# Shaping a minibinder against a Nocardioides DUF4439 protein

The target is a DUF4439 domain-containing protein from Nocardioides: MSTSDEPLQTALAAEHAAVYLYAILGGRTSRTTAPALYADLRRAYESHRASRDQLQSLIADAGQQPVGPEPAYATPHGIDATEGIRRAALALERSCVETYAWLVSATDDAQRSWAINALRSGAVRELGFRGTPETFPGIHELADHS

The starting design is a 71-residue minibinder: MSRKKLLLMASLIKFIAEALHYLDKQGNPDGKKIEKKFEKFLENPSPDNYDQLREAALELREAMKKERRKR

Co-folded model of the target and the binder:
């Protein structure tokens, strides 16, 4: 039994939660009054479904049983308003980005390359919901220690 | 290989991906050459190539400073 499969299961569990939440957020968002947000949520939903499907396939190909989704997940507060919906999506993408950053550290070769691409996609979605680029991580530390 | 170094690598990848996307959305071409360097790193994304990633991130930091001053 390989410990390398546990990181993929952790990422899959996160994707199950993301798929569930984005279905709720999309259903709460008016295409008429918030068409751009609705489109962003739909694209994110589709991206997370694709990542979920790939993780299920990778785990099954390794001879393991992919973890299933929970029956339900906690619904964020404040999602009756557009700003609350955007805030919930941002928090979710931040969590997913951290999961994939960890997966990059826990994998190598083809799995690492896939995790890096998932991380890139999540970073772009996070930027879209945040609106402005993140501060350079550890800029002083990197510049001072070069 | 240090897990801390791999996590730092992931943080730089996140920054680069966001910055490149932002500059592209702003119509700012400064990111195009840096993007080619990043894509070359992605062909072999190993901690041994960390310096390539670090240099791309530092160049992007400067390009982002320039873009923000336009505001």
């Amino acid at each position: 039994m390989s410990t390398s499969d546990e990181p993929l299961q952790t990422a899959l569990a996160a994707e199950h939660a993301a798929v569930y939440l984005y279905a709720i957020l999309g259903g709460r968002t008016s295409r008429t009054t918030a068409p751009a947000l609705y489109a962003d949520l739909r694209r994110a939903y589709e991206s997370h479904r694709a990542s979920r499907d790939q993780l299920q396939s990778l785990i099954a190909d390794a001879g393991q049983q992919p973890v299933g989704p929970e029956p339900a997940y906690a619904t964020p507060h404040g999602i009756d308003a557009t700003e609350g919906i955007r805030r919930a999506a941002l928090a979710l993408e931040r969590s997913c980005v951290e999961t994939y950053a960890w997966l990059v550290s826990a994998t190598d070769d083809a799995q690492r390359s896939w995790a890096i691409n998932a991380l890139r996609s999540g970073a772009v979605r996070e930027l879209g919901f945040r609106g402005t680029p993140e501060t350079f991580p550890g800029i002083h530390e990197l510049a001072d220690h070069s | 290989m240090s897990r801390k170094k791999l996590l730092l690598m992931a943080s730089l990848i996140k920054f680069i991906a966001e910055a490149l996307h932002y500059l592209d959305k702003q119509g700012n071409p400064d990111g195009k050459k840096i993007e080619k360097k990043f894509e070359k790193f992605l062909e072999n994304p190993s901690p041994d190539n960390y310096d390539q990633l670090r240099e791309a991130a530092l160049e992007l930091r400067e390009a982002m400073k320039k873009e923000r001053r336009k505001r």

The site is a helical surface running from target V97 to R130, followed by a loop bearing P133 and F136. The binder lays helix 1 along it, meets target R120 with helix 2, and reaches the loop with helix 3. Any residue numbered above 71 here is the target's.

All structures and outcomes below are computed predictions, and real binding may differ. Each candidate is built from and compared with the template, meaning the best design so far.

## 1. Positions 15 and 18

What do F15→S and E18→H, both in helix 1, do to binding? They greatly reduce it, by prediction. F15 lies against target T135, F136 and P137, whereas serine reaches only P137. Histidine trades a salt bridge with target R130 for a hydrogen bond. The binder shifts, and its A57 and L58 leave F136. Lost aromatic packing is a plausible cause, but the replacements cannot be judged separately.

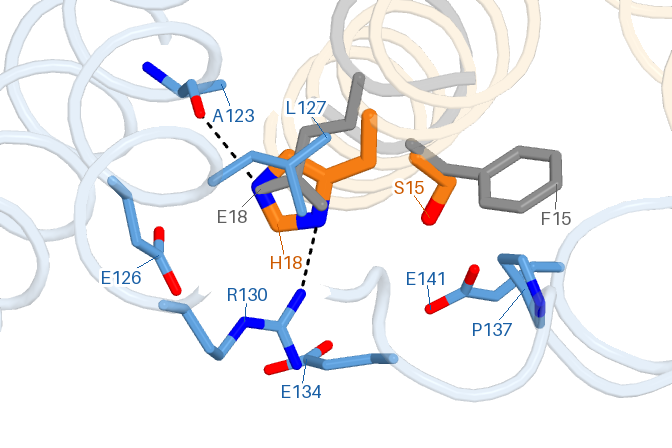
F15→S and E18→H near target A123, L127, R130 and P137, with old side chains gray, new ones orange and target residues blue. In every panel, a dashed line is a polar contact in that particular model; a bond that most other predictions lack is treated as absent in the text.

## 2. Position 7

Would you keep L7→I or drop it? Drop it; predicted binding suffers. Leucine in helix 1 rests on target S105, while isoleucine finds no lasting partner. Branching closer to the backbone probably spoils that fit.

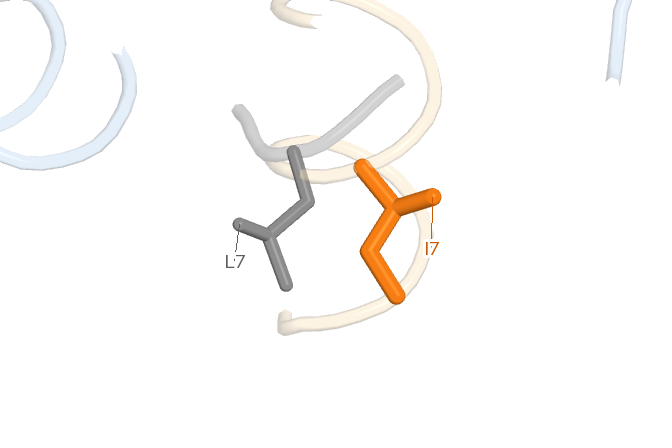
L7→I, with the old binder laid onto the new pose and no target residue close enough to draw.

## 3. Position 13

Suppose we introduce I13→R. Is binding predicted to drop? Yes, steeply. From helix 1, isoleucine nestles against target I116 and L119. With arginine, the binder cannot be placed reliably, presumably because this greasy patch accommodates a long, charged side chain poorly.

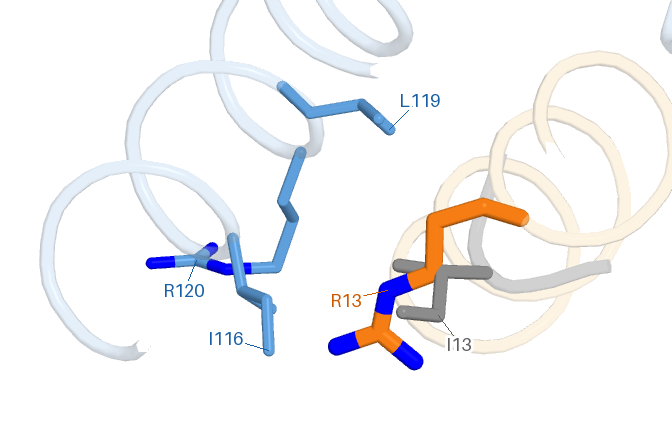
I13→R beside target I116, L119 and R120.

## 4. Position 9

Is M9→Y beneficial, detrimental or neutral? Detrimental, the prediction says. This helix 1 methionine only grazes target V104, and tyrosine merely brushes V104 and I116. The ring adds no firm packing, though such faint contacts do not explain the loss.

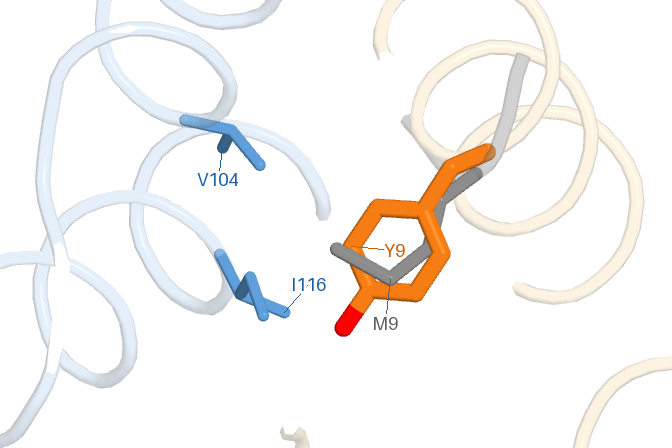
M9→Y beside target V104 and I116.

## 5. Position 10

How does A10→L affect binding? Predicted binding falls sharply. Alanine sits against target A101. Leucine reaches V104 as well, but binder L7 loses target S105 and binder I13 loses target L119. The added bulk seems to prop helix 1 away from the surface.

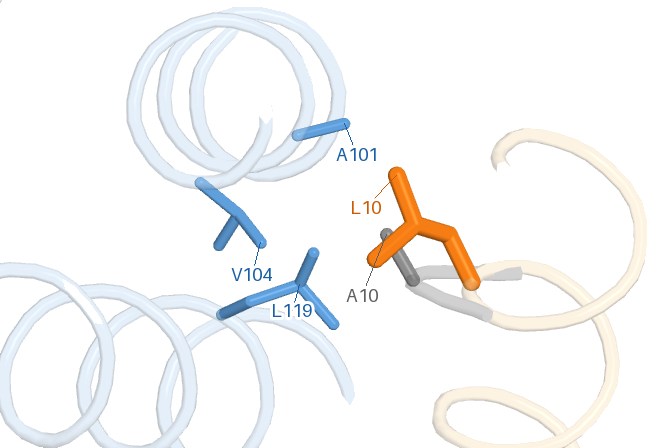
A10→L among target A101, V104 and L119.

## 6. Positions 14 and 54

Would you keep K14→L together with R54→A? Drop them; expected binding suffers badly. In helix 1, K14 lies against target V97 and A123 and forms a salt bridge with E126, while R54 in helix 3 just skims target A143. The candidate has no dependable placement. Leaving E126 without a polar partner is a reasonable suspect, although neither replacement is tested alone.

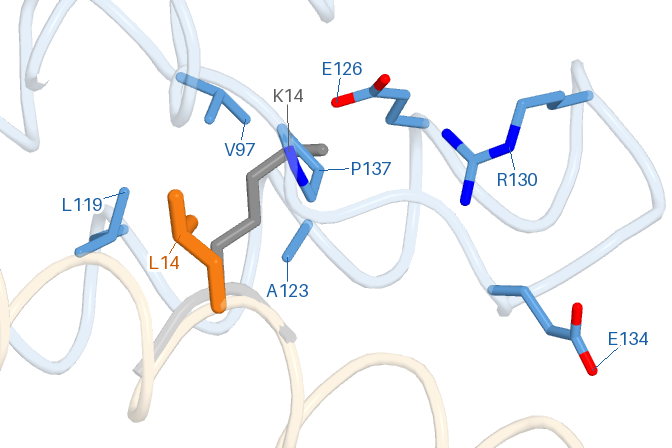
K14→L near target V97, A123 and E126.

## 7. Position 18

Assume E18→Q is introduced. Is binding predicted to drop? No, it is predicted to rise, and this candidate becomes the template. Glutamate forms a salt bridge with target R130 but sits near the negative E126 and E134. Glutamine still lies against A123 and L127, and hydrogen-bonds to R130 and the A123 backbone. Shedding the repulsion apparently outweighs losing the salt bridge. Histidine makes similar contacts in candidate 1, which turns suspicion there toward F15→S.

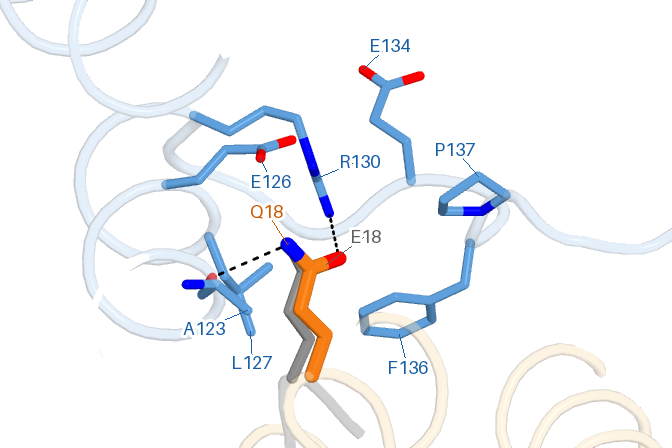
E18→Q among target A123, E126, L127, R130 and E134.

## 8. Position 22

Which label suits Y22→F: beneficial, detrimental or neutral? Neutral, as modelled, so the template stands. Either ring in helix 1 rests on target P133, suggesting that the hydroxyl contributes little.

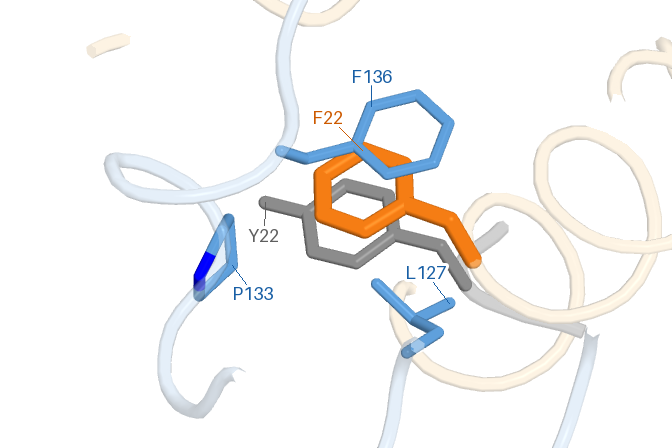
Y22→F near target L127, P133 and F136.

## 9. Position 9

What is the consequence of M9→D? Weaker predicted binding. Methionine lightly touches target V104 and R112, and aspartate holds neither. Helix 2 gains contacts with target S113 and I116, but binder R3 and L7 lose S105. Aspartate is a poor helix former and may unsettle this end of helix 1.

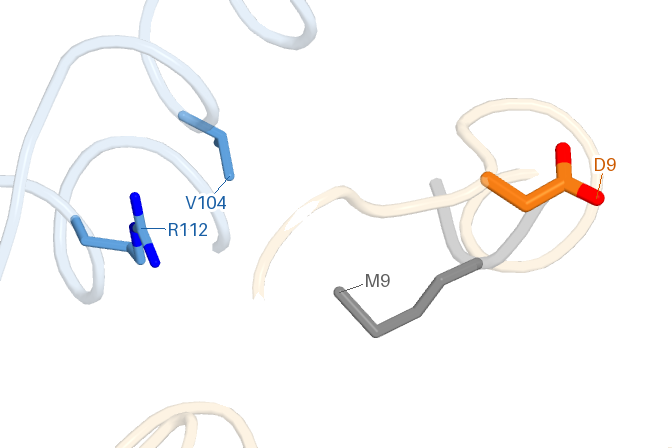
M9→D beside target V104 and R112.

## 10. Position 14

Would you keep K14→Y or drop it? Keep it; predicted binding improves, and Y14 joins Q18 in the template. Tyrosine retains lysine's contacts with target V97 and A123, adds packing against E126 and E134, and exchanges the E126 salt bridge for a hydrogen bond. Its likely advantage is a broad ring with a polar tip, both of which the leucine of candidate 6 lacks.

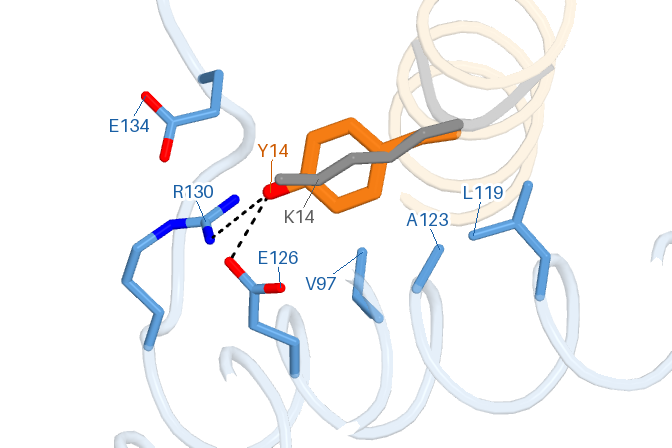
K14→Y among target V97, A123, E126 and E134.

## 11. Position 11

Suppose we make S11→A. Is binding predicted to drop? No, it is predicted to stay level, and the template is unchanged. This helix 1 serine scarcely reaches target L142, and alanine has no regular partner, so little seems to be at stake.

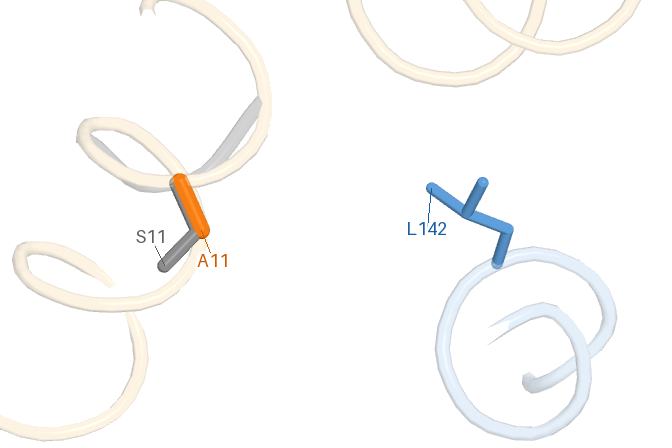
S11→A beside target L142.

## 12. Position 12

Would you call L12→F beneficial, detrimental or neutral? Neutral for predicted binding, so leucine stays. Phenylalanine turns a glancing contact between helix 1 and target I139 into fuller packing, yet more contact need not mean a better design.

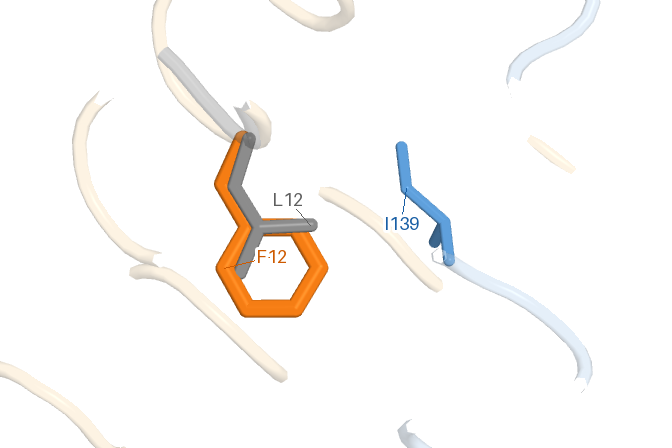
L12→F beside target I139.

## 13. Positions 29 and 70

What do P29→K and K70→R do to binding? They leave it essentially unaltered in the prediction, and neither is carried forward. These positions, in helices 2 and 3 respectively, make no sustained contact with the target before or after.

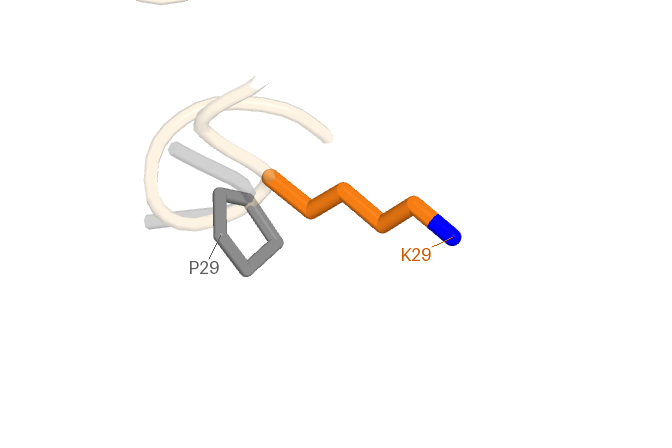
P29→K, with no target residue close enough to draw.

## 14. Position 3

Should we keep R3→K or drop it? Either way; expected binding hardly shifts, and the template retains arginine. Near the start of helix 1, a hydrogen bond to target S105 gives way to simple packing, so that bond appears dispensable.

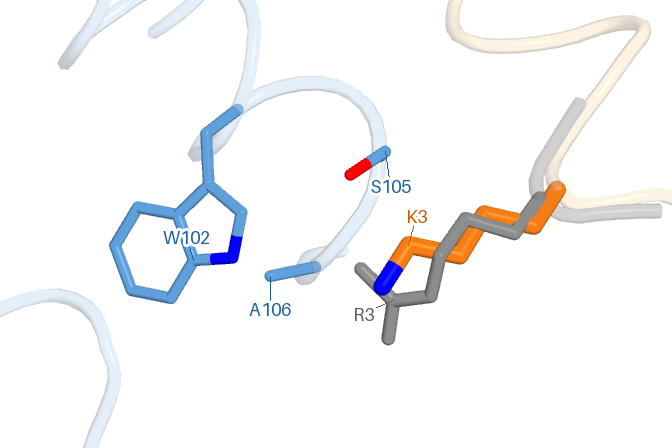
R3→K near target W102, S105 and A106.

## 15. Positions 11 and 35

Assume S11→A and E35→A come together. Is binding predicted to drop? No, it is predicted to rise, and both enter the template. Position 11 swaps a faint touch on target L142 for one on F136. Position 35, in helix 2, has no stable target contact in either form, but farther along that helix F41 now meets target I116, and L42 gains packing and a backbone hydrogen bond with target N117.

Since S11→A alone is neutral on the same template, the gain points to E35→A or to the combination. Alanine favors helices and may help helix 2 settle.

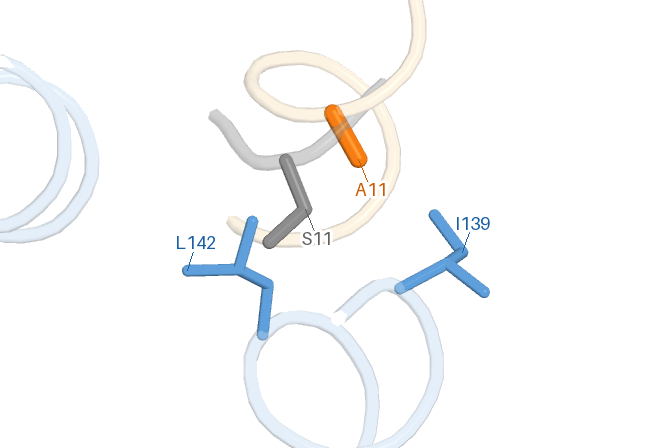
S11→A near target I139 and L142.

## 16. Position 13

Is I13→V beneficial, detrimental or neutral? Neutral, as computed, and isoleucine stays. Valine covers the same target residues, I116 and L119. Set beside the arginine result, this suggests that hydrophobic character matters more here than exact size.

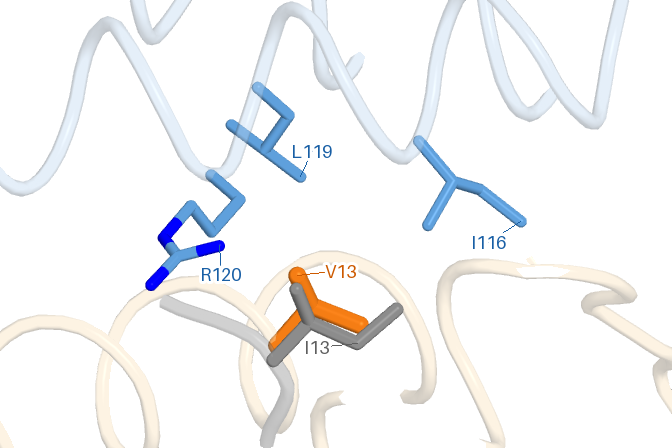
I13→V beside target I116, L119 and R120.

## 17. Position 39

How does E39→D affect binding? Predicted binding is about the same, so glutamate remains. The shorter aspartate loses the salt bridge from helix 2 to target R120, which implies that this pairing is not essential.

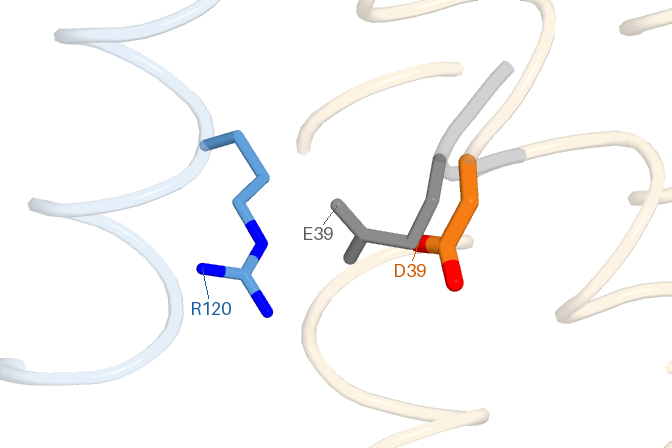
E39→D beside target R120.

## 18. Positions 6 and 39

Would you keep L6→I together with E39→A? Drop them; predicted binding suffers heavily. In helix 1, isoleucine keeps leucine's contact with target S105 but loses R112, while alanine gives up the salt bridge to R120. The binder shifts, parting its F15, H21 and F38 from target F136, L127 and R120 respectively. Aspartate loses the same bridge harmlessly, so the cause may be L6→I, the removal of negative charge at position 39, or both.

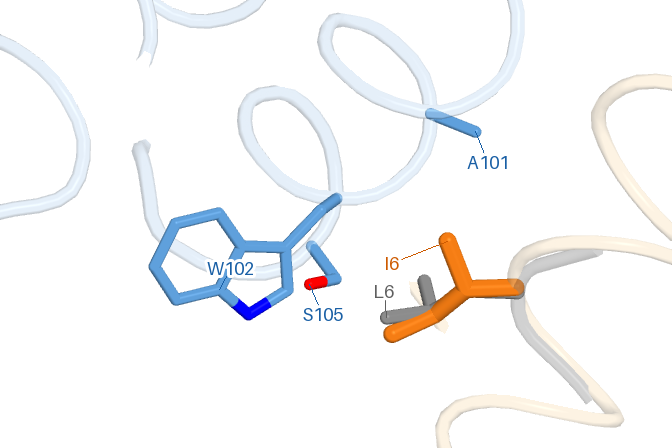
L6→I near target A101, W102 and S105, with the old binder laid onto the new pose.

## 19. Position 22

Suppose Y22→F is made on the present template. Is binding predicted to drop? No, it is predicted to hold steady, and tyrosine stays. Both rings again lie against target P133. Binder R68 gains a hydrogen bond to target T135 while binder F15 loses F136, with little net effect.

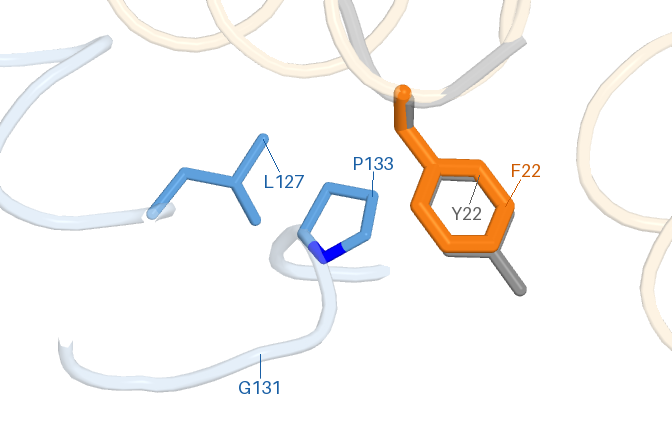
Y22→F near target L127, G131 and P133.

## The resulting design

Candidate 15 is the best overall. It carries S11→A, K14→Y, E18→Q and E35→A, has a confidently modelled interface, and is predicted to bind far better than the starting design.

Its sequence is: MSRKKLLLMAALIYFIAQALHYLDKQGNPDGKKIAKKFEKFLENPSPDNYDQLREAALELREAMKKERRKR

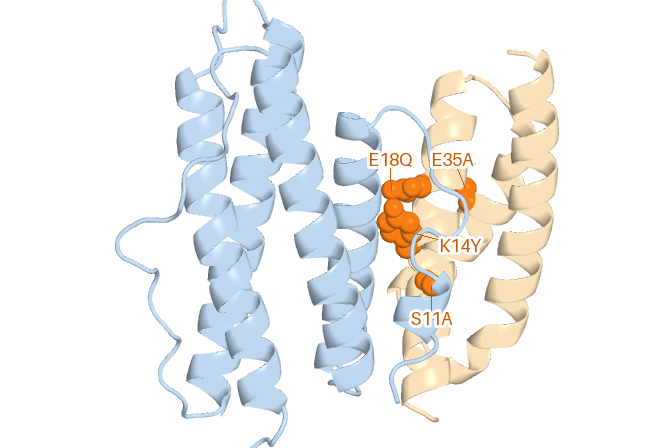
The final complex, with the target pale blue, the binder pale orange and side chains that differ from the start as orange spheres.

## What this target wants

The predictions favor an interface carried mainly by helix 1. They prefer leucine at binder position 7 against target S105, a small residue at 10 against A101, and a compact hydrophobic one at 13 against I116 and L119. Near target E126 and R130, they favor uncharged side chains that both pack and hydrogen-bond: tyrosine at 14 and glutamine at 18. Either tyrosine or phenylalanine serves at 22, over target P133. Binder L6 and F15 look worth preserving, though that evidence comes from paired replacements.

Helix 2 supports the interface through F38, F41 and L42, along target I116, N117 and R120, and alanine at 35 is favored in company with alanine at 11.

The predictions discourage bulk at 10, arginine at 13, negative charge at 18, isoleucine at 7, and tyrosine or aspartate at 9. Above all, they favor side chains that suit the local chemistry while leaving the rest of helix 1 seated on the target.